# Side-chain swaps in a minibinder against a ribbon-helix-helix protein

The target is a ribbon-helix-helix domain-containing protein, or possibly one domain of it. Its site is largely helical, with a hydrophobic patch bordered by arginines and an N-terminal loop.

Target sequence: MCYMYASTDPSRYECTTRSVRLQGCVTSVRLENEFWEILEQIASGQQLSTAQFISQLHGEVFASRGEVPNLASLLRVACAVYQQNTMQDATPQRSVSMG

Starting 94-residue minibinder: SSFEALVEKALPKYLEKLRTDLENLRERRAERRARRARGEPTLTPEEEARERRFLRNQREEVDIVEEILKKRPEYPEYKELIDEIRAILAELLS

The predicted pose of the binder on its target:
């Protein structure tokens, strides 16, 4: 993510902690507010709540690797990848929603 | 998984952009040290904390990115770039 480019609005760098249920356990996730916004956009584009998207992503990675040692960092990577894939993978069919 | 496929597709540009961002930050820090040596104002404590959190986040993210790439045959092509990024991060976090 390009923090240094967009660092003039301090509210974007404040963190919010949200709880999510993963495999029956409640896990707390602390992320900068800009990442929560991106996650909400991604989840909405897939017709999921943010918590549902996080649970799905966690499940995919856990099934593939047997562990998810740093969920917050995984989510920040996911935000960067989804944003880059949207810009880099432009198709004739324009994506007008995050879902 | 579809997420891991997206990560693999995006990773070369992700890593190149991160290196560029870190090189720019290194330059800005050199300029700030010169300003501080002249007694001129630099970052506030809040701005310093945000910069350090950004750097810690990037170090953790690079760990995840490398673990994904290690399973790919093209990983050796990116090893030098990843090592360079970690070296810059270690410098900036020291």
């Amino acid at each position: 993510m390009c923090y240094m480019y967009a660092s003039t609005d301090p509210s974007r760098y404040e963190c919010t902690t949200r709880s999510v249920r993963l495999q029956g356990c409640v896990t707390s996730v602390r992320l900068e507010n800009e990442f929560w916004e991106i996650l909400e956009q991604i989840a909405s584009g897939q017709q999921l709540s943010t918590a549902q998207f996080i649970s799905q992503l966690h499940g995919e990675v856990f099934a593939s690797r047997g562990e998810v040692p740093n969920l917050a960092s995984l989510l920040r990577v996911a935000c960067a990848v989804y944003q880059q894939n949207t810009m880099q993978d432009a198709t004739p069919q324009r994506s007008v929603s995050m879902g | 998984s579809s997420f891991e496929a997206l990560v693999e597709k995006a990773l070369p540009k992700y890593l190149e952009k991160l290196r560029t961002d870190l090189e720019n930050l290194r330059e800005r820090r050199a300029e700030r040290r010169a300003r501080r040596a002249r007694g001129e104002p630099t970052l506030t404590p809040e701005e310093e904390a945000r910069e350090r959190r950004f750097l810690r986040n990037q170090r953790e993210e690079v760990d995840i990115v490398e673990e994904i790439l290690k399973k790919r045959p093209e990983y050796p092509e990116y090893k030098e770039l990843i090592d360079e990024i970690r070296a810059i991060l270690a410098e900036l976090l020291s």

All structures and outcomes here are computed, and none has been tested experimentally. The binder meets the site mainly through helices 1 and 2. Each mutant swaps binder residues in the incumbent, the best design so far, and is compared with it. Swaps are discarded unless stated otherwise.

## 1. R28I and E67Y

R28I with E67Y is strongly disfavored by the calculation. Binder R28, in helix 1, only grazes target M4, while binder E67, in helix 2, has a backbone hydrogen bond with target R65. The mutant cannot be placed reliably, and neither swap can be singled out.

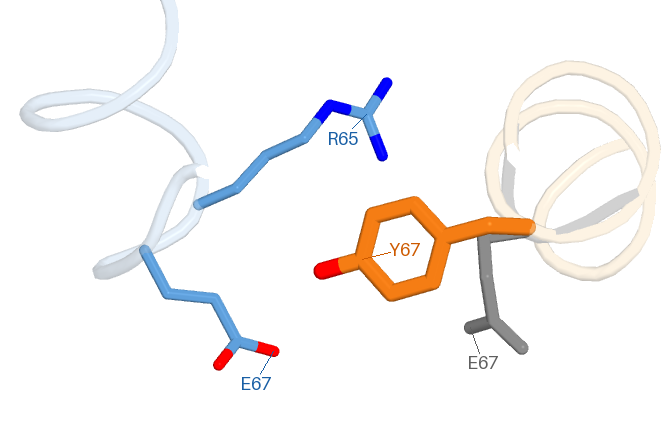
E67Y near target R65 and E67, with the old side chain gray, the new one orange and target residues blue. Dashes in these pictures mark polar contacts in a single prediction; a bond that most other predictions lack is treated as absent in the text.

## 2. L6Y and E51R

The predicted effect of L6Y with E51R is strongly negative. In helix 1, L6 rests against target Y82 and N85. The tyrosine instead meets target V81 and N85, hydrogen-bonding to the latter, while binder position 51 stays peripheral. The binder shifts, possibly to accommodate the larger ring.

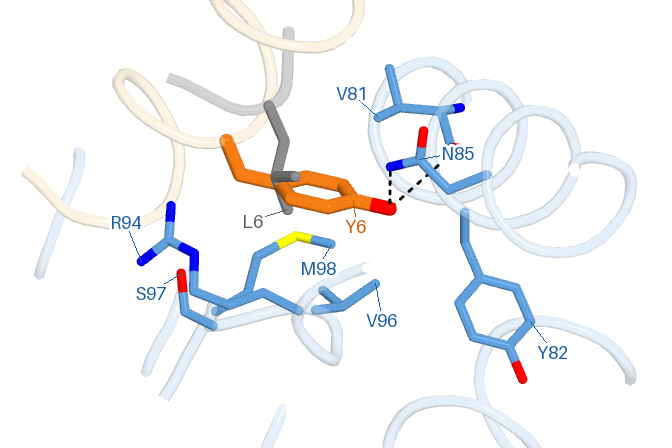
L6Y with target V81, Y82 and N85.

## 3. E60R

E60R is predicted to destabilize the complex greatly. Binder E60, in helix 2, hydrogen-bonds to target N70 and S73 and forms a salt bridge with target R76. The mutant has no dependable placement, probably because arginine turns that attraction into repulsion.

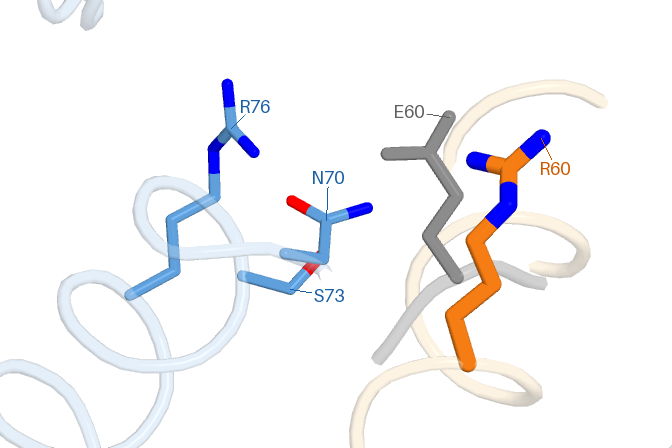
E60R with target N70, S73 and R76.

## 4. L6V and K17M

L6V with K17M, both in helix 1, is predicted to be very harmful. L6 lies against target Y82 and N85, whereas K17 hardly reaches target C2. Valine is shorter and less suited to helices than leucine, which may matter, but the mutant's contacts are uncertain.

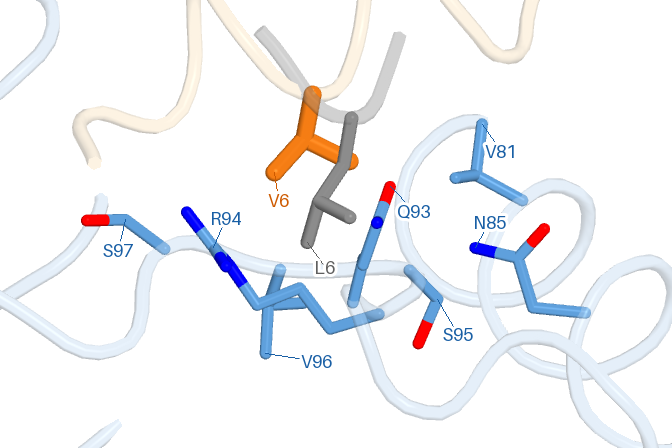
L6V with target V81 and N85.

## 5. A10E, N57G and E61V

Together, A10E, N57G and E61V are disfavored by the calculation. Binder position 10 loses its backbone hydrogen bond with target Q84, and glycine forfeits N57's hydrogen bonds to target E32 and R76. As the binder shifts, V61 meets target A80 but cannot replace the salt bridge to target R76. Lost polar pairing is a plausible cause.

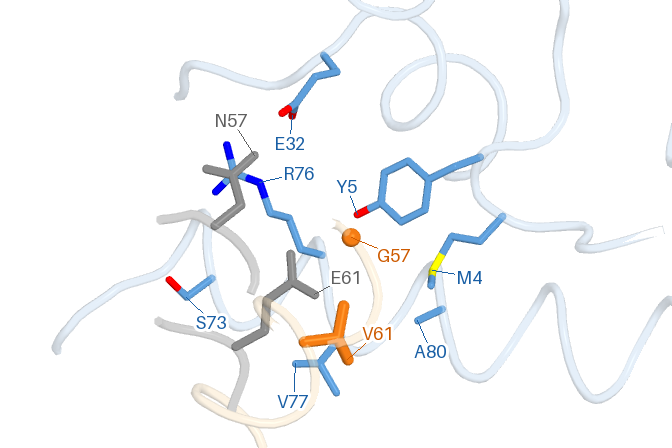
E61V and N57G with target E32, R76, V77 and A80.

## 6. F3Y and A10V

F3Y with A10V has a large negative predicted effect. In helix 1, F3 nestles among target L57, V61, L74 and A78, and A10 adjoins target V81. No reliable complex emerges. Either a hydroxyl in hydrophobic surroundings or extra bulk at binder position 10 could be responsible.

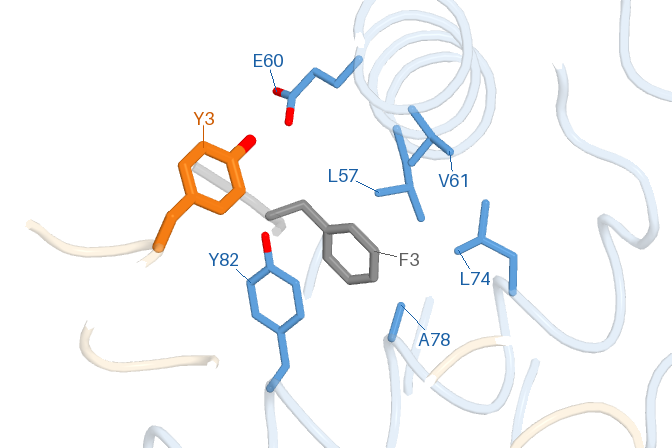
F3Y laid onto the earlier design's pose, with target L57, V61, L74 and A78.

## 7. N57T

The calculation strongly disfavors N57T. From helix 2, N57 hydrogen-bonds to target E32 and R76, whereas the mutant's placement is unresolved. Threonine is also polar, but probably lacks the reach and geometry of an amide that both donates and accepts hydrogen bonds.

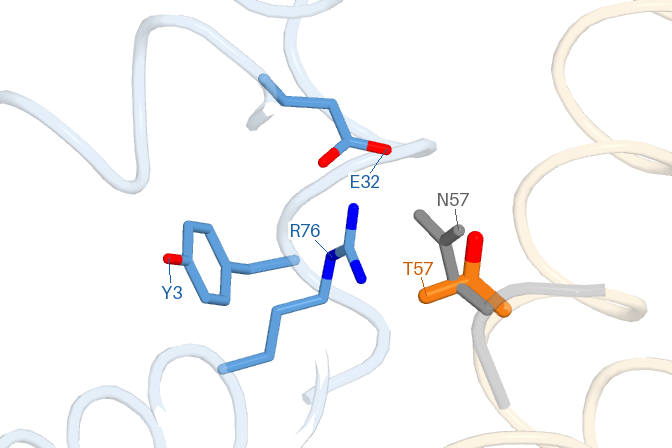
N57T with target Y3, E32 and R76.

## 8. E61Q

E61Q is predicted to be severely harmful. In helix 2, E61 sits against target S73, R76 and V77, forming a salt bridge with the arginine. Glutamine has nearly the same shape yet yields no trustworthy binding mode, suggesting that the negative charge is what matters.

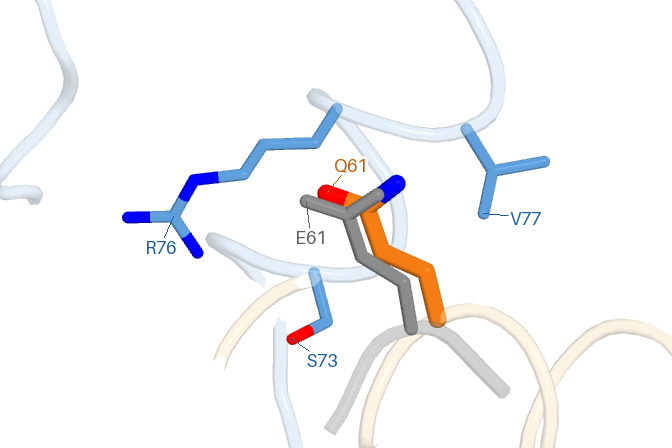
E61Q with target S73, R76 and V77.

## 9. Y14S and I68L

Y14S with I68L is favored by the calculation, and both swaps are carried forward. In helix 1, Y14 leans on target A80 and has a backbone hydrogen bond with target Q84; serine only skims target M1 and Q84. Binder position 68, in helix 2, remains marginal.

Elsewhere, binder F3 gains contact with target Y82, and binder A10 and K13 with target Q84. Removing the bulky ring may let helix 1 settle, although the swaps' contributions cannot be separated.

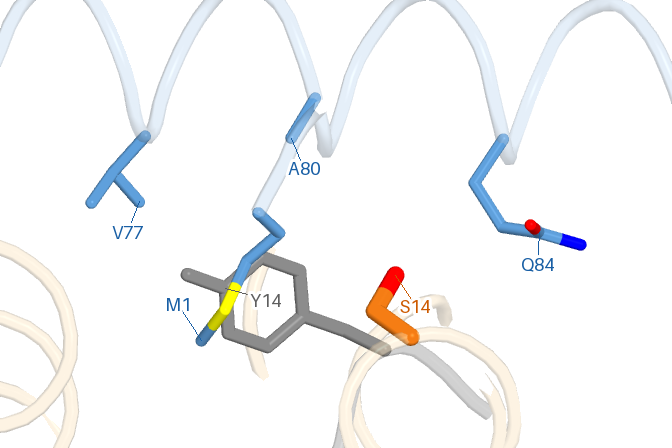
Y14S with target M1, A80 and Q84.

## 10. F3V

F3V is predicted to destabilize the complex substantially. F3 spans target L57, V61, L74, A78 and Y82, but valine reaches only target E60 and V61. Binder L6 and V7 also lose contacts, which suggests that the ring anchors this end of helix 1.

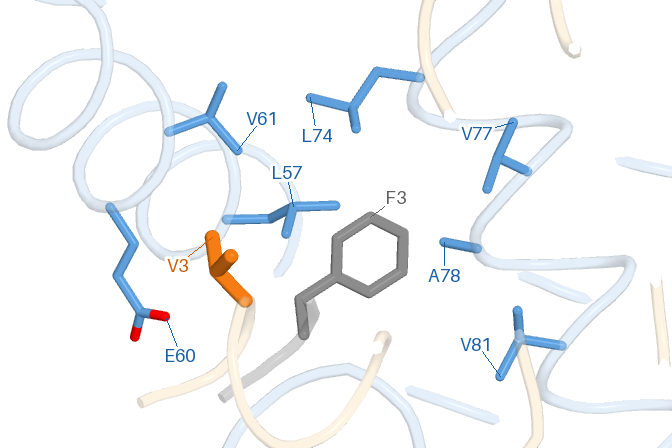
F3V with target L57, E60, V61, L74 and A78.

## 11. F3Y, K13E and L25F

The combination of F3Y, K13E and L25F is heavily disfavored by the calculation. Along the incumbent's helix 1, F3 occupies the hydrophobic patch, K13 meets target Q84 and L25 brushes target Y5. The new contacts cannot be established. F3Y, shared with mutant 6, is suspect but is not isolated.

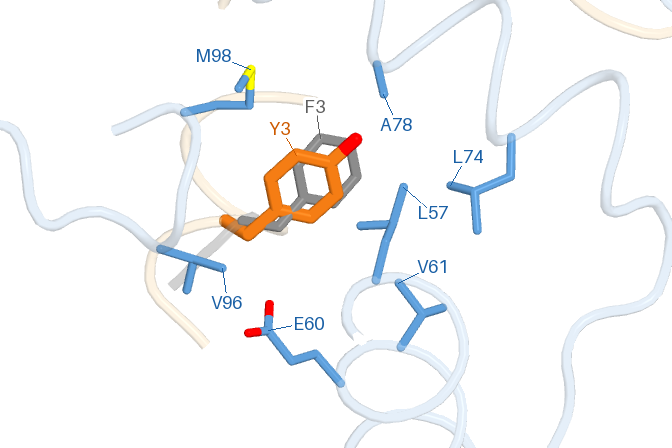
F3Y with target L57, V61, L74 and A78.

## 12. L6Q and F54I

For L6Q with F54I, the predicted effect is sharply negative. L6 contacts target V81, Y82 and N85, while F54, in helix 2, lies against target Y3 and Y5. The mutant finds no convincing position. Polar glutamine may suit leucine's surroundings poorly, but either swap could contribute.

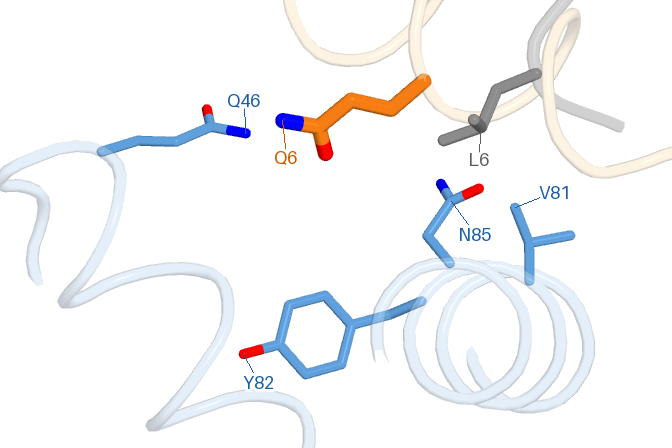
L6Q with target V81, Y82 and N85.

## 13. F3I

F3I is predicted to be highly harmful. F3 covers the patch around target L57, L74 and A78, whereas the isoleucine mutant cannot be positioned with confidence. As with valine, hydrophobicity alone seems insufficient without the reach and flat face of the ring.

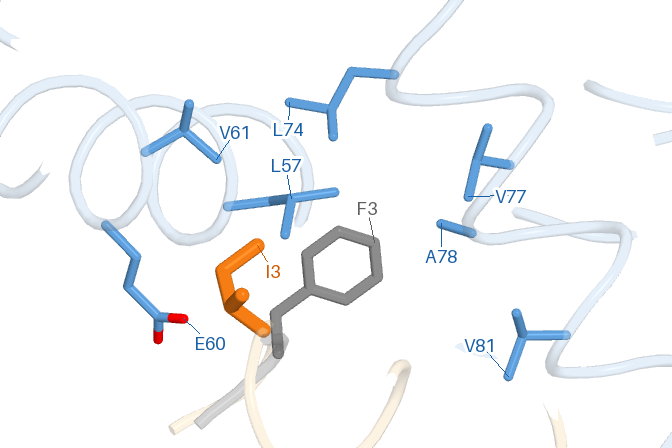
F3I with target L57, V61, L74 and A78.

## 14. K9N, E61W and E67L

K9N, E61W and E67L together are predicted to destabilize the complex severely. Binder position 9, in helix 1, loses its hydrogen bond to target N85. In a shifted pose, binder W61 meets target V77 and A80, and binder L67 meets target R65 and E67, but the salt bridges from these positions to target R76 and R65 disappear. Given mutant 8, losing the charge at binder position 61 probably contributes.

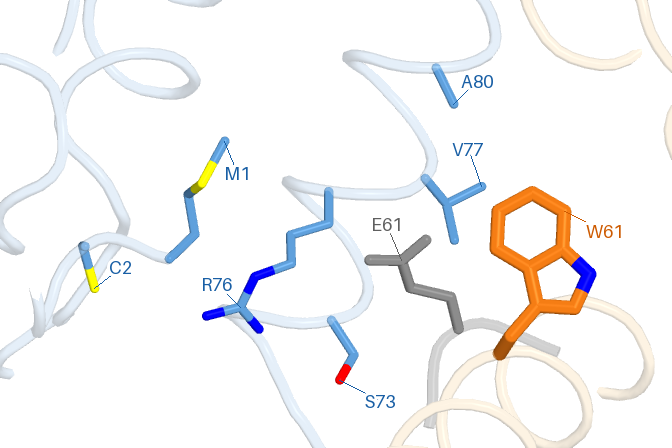
E61W with target R76, V77 and A80.

## 15. E67F

E67F is predicted to stabilize the complex and joins the incumbent. The glutamate's salt bridge to target R65 gives way to a ring lying against target R65, E67 and P69, and binder L68 gains a backbone hydrogen bond with target R65.

Phenylalanine plausibly suits the proline and the aliphatic stretches of this loop's charged side chains. Tyrosine and leucine here came with other swaps, so those results need not reflect this position.

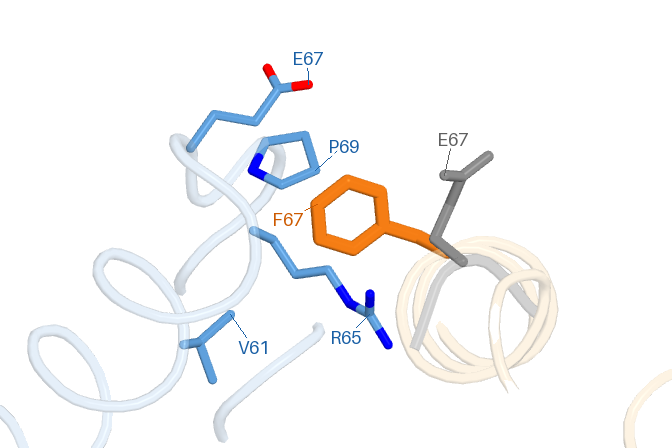
E67F with target R65, E67 and P69.

## 16. S1K and E51Q

The calculation heavily disfavors S1K with E51Q. At the binder's N-terminus, S1 touches target E60, whereas lysine merely grazes target Y82. In helix 2, Q51 loses the glutamate's contact with target Y5. The binder shifts and its E61 loses the salt bridge to target R76, a rearrangement the local contacts do not explain.

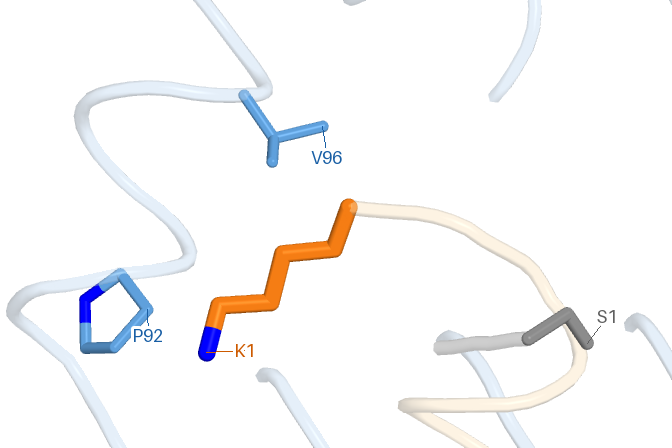
S1K with the old binder laid onto the new pose, beside target P92 and V96.

## 17. E61Q and V65T

E61Q with V65T is predicted to be very harmful. In helix 2, E61 pairs with target R76 and hydrogen-bonds to the backbone of target M1, while V65 adjoins target V77. Neither replacement keeps a lasting contact, and the binder moves. This fits a need for charge at binder position 61, though threonine's polarity may add to the cost.

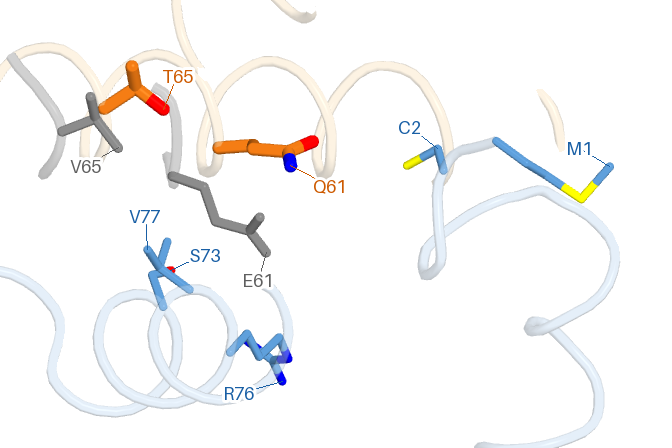
E61Q and V65T with target M1, R76 and V77.

## 18. V7I, F54I and I64V

The predicted effect of V7I, F54I and I64V together is positive, and all are kept. In helix 1, I7 reaches target L57 and A78, where valine only skimmed target V77 and V81. In helix 2, position 54 trades target Y3 for M4 and Y5. The smaller V64 retains target S73 and L74 but gives up target P69, N70 and V77.

Binder F3 moves from target L57 and L74 toward target Q46, L48 and F53. Helix 1 may thus cover more hydrophobic surface, but no single swap can be credited. The tolerance of F54I here points tentatively to L6Q as the liability in mutant 12.

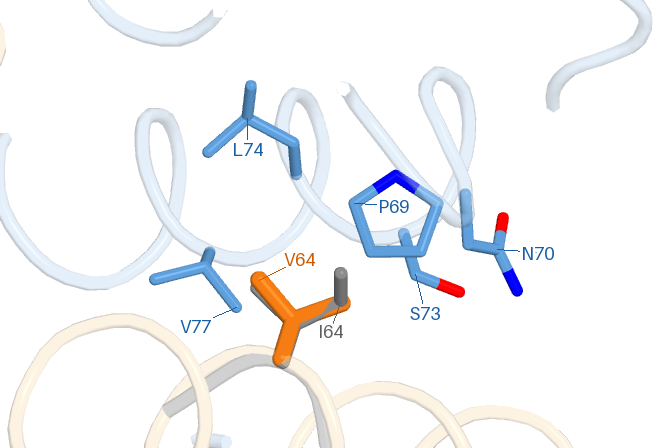
I64V with target P69, N70, S73, L74 and V77.

## The resulting design and the target's preferences

The best design overall carries V7I, Y14S, F54I, I64V, E67F and I68L, and the calculation strongly favors it over the start.

Final sequence: SSFEALIEKALPKSLEKLRTDLENLRERRAERRARRARGEPTLTPEEEARERRILRNQREEVDVVEFLLKKRPEYPEYKELIDEIRAILAELLS

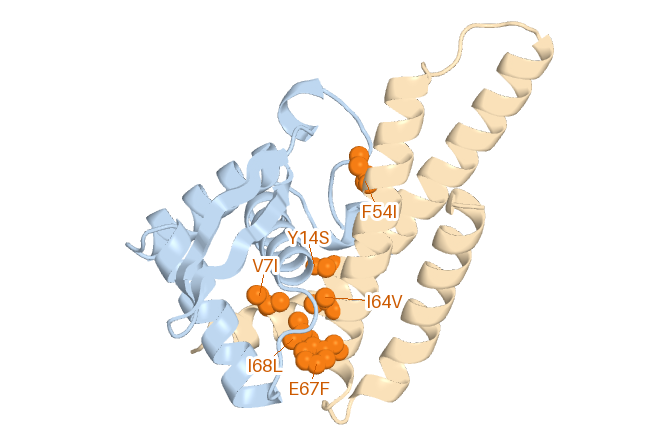
The whole final complex, with the target pale blue, the binder pale orange and side chains that differ from the start as orange spheres.

The predictions favor a polar core on binder helix 2: glutamates at positions 60 and 61 to pair with target R76, and asparagine at 57 to hydrogen-bond with target E32. Beside it, they favor phenylalanine at binder position 67 against the target's R65–P69 loop, with valines at binder positions 64 and 65 covering target L74 and V77.

On helix 1, they favor phenylalanine at position 3. The best design also retains L6 and A10 and has isoleucine at 7 and a small residue at 14, although the evidence for these comes from combined swaps.

The predictions argue against reversing the charge of binder E60, neutralizing binder E61, putting threonine at binder position 57, or replacing binder F3 with a branched aliphatic residue or, less certainly, tyrosine.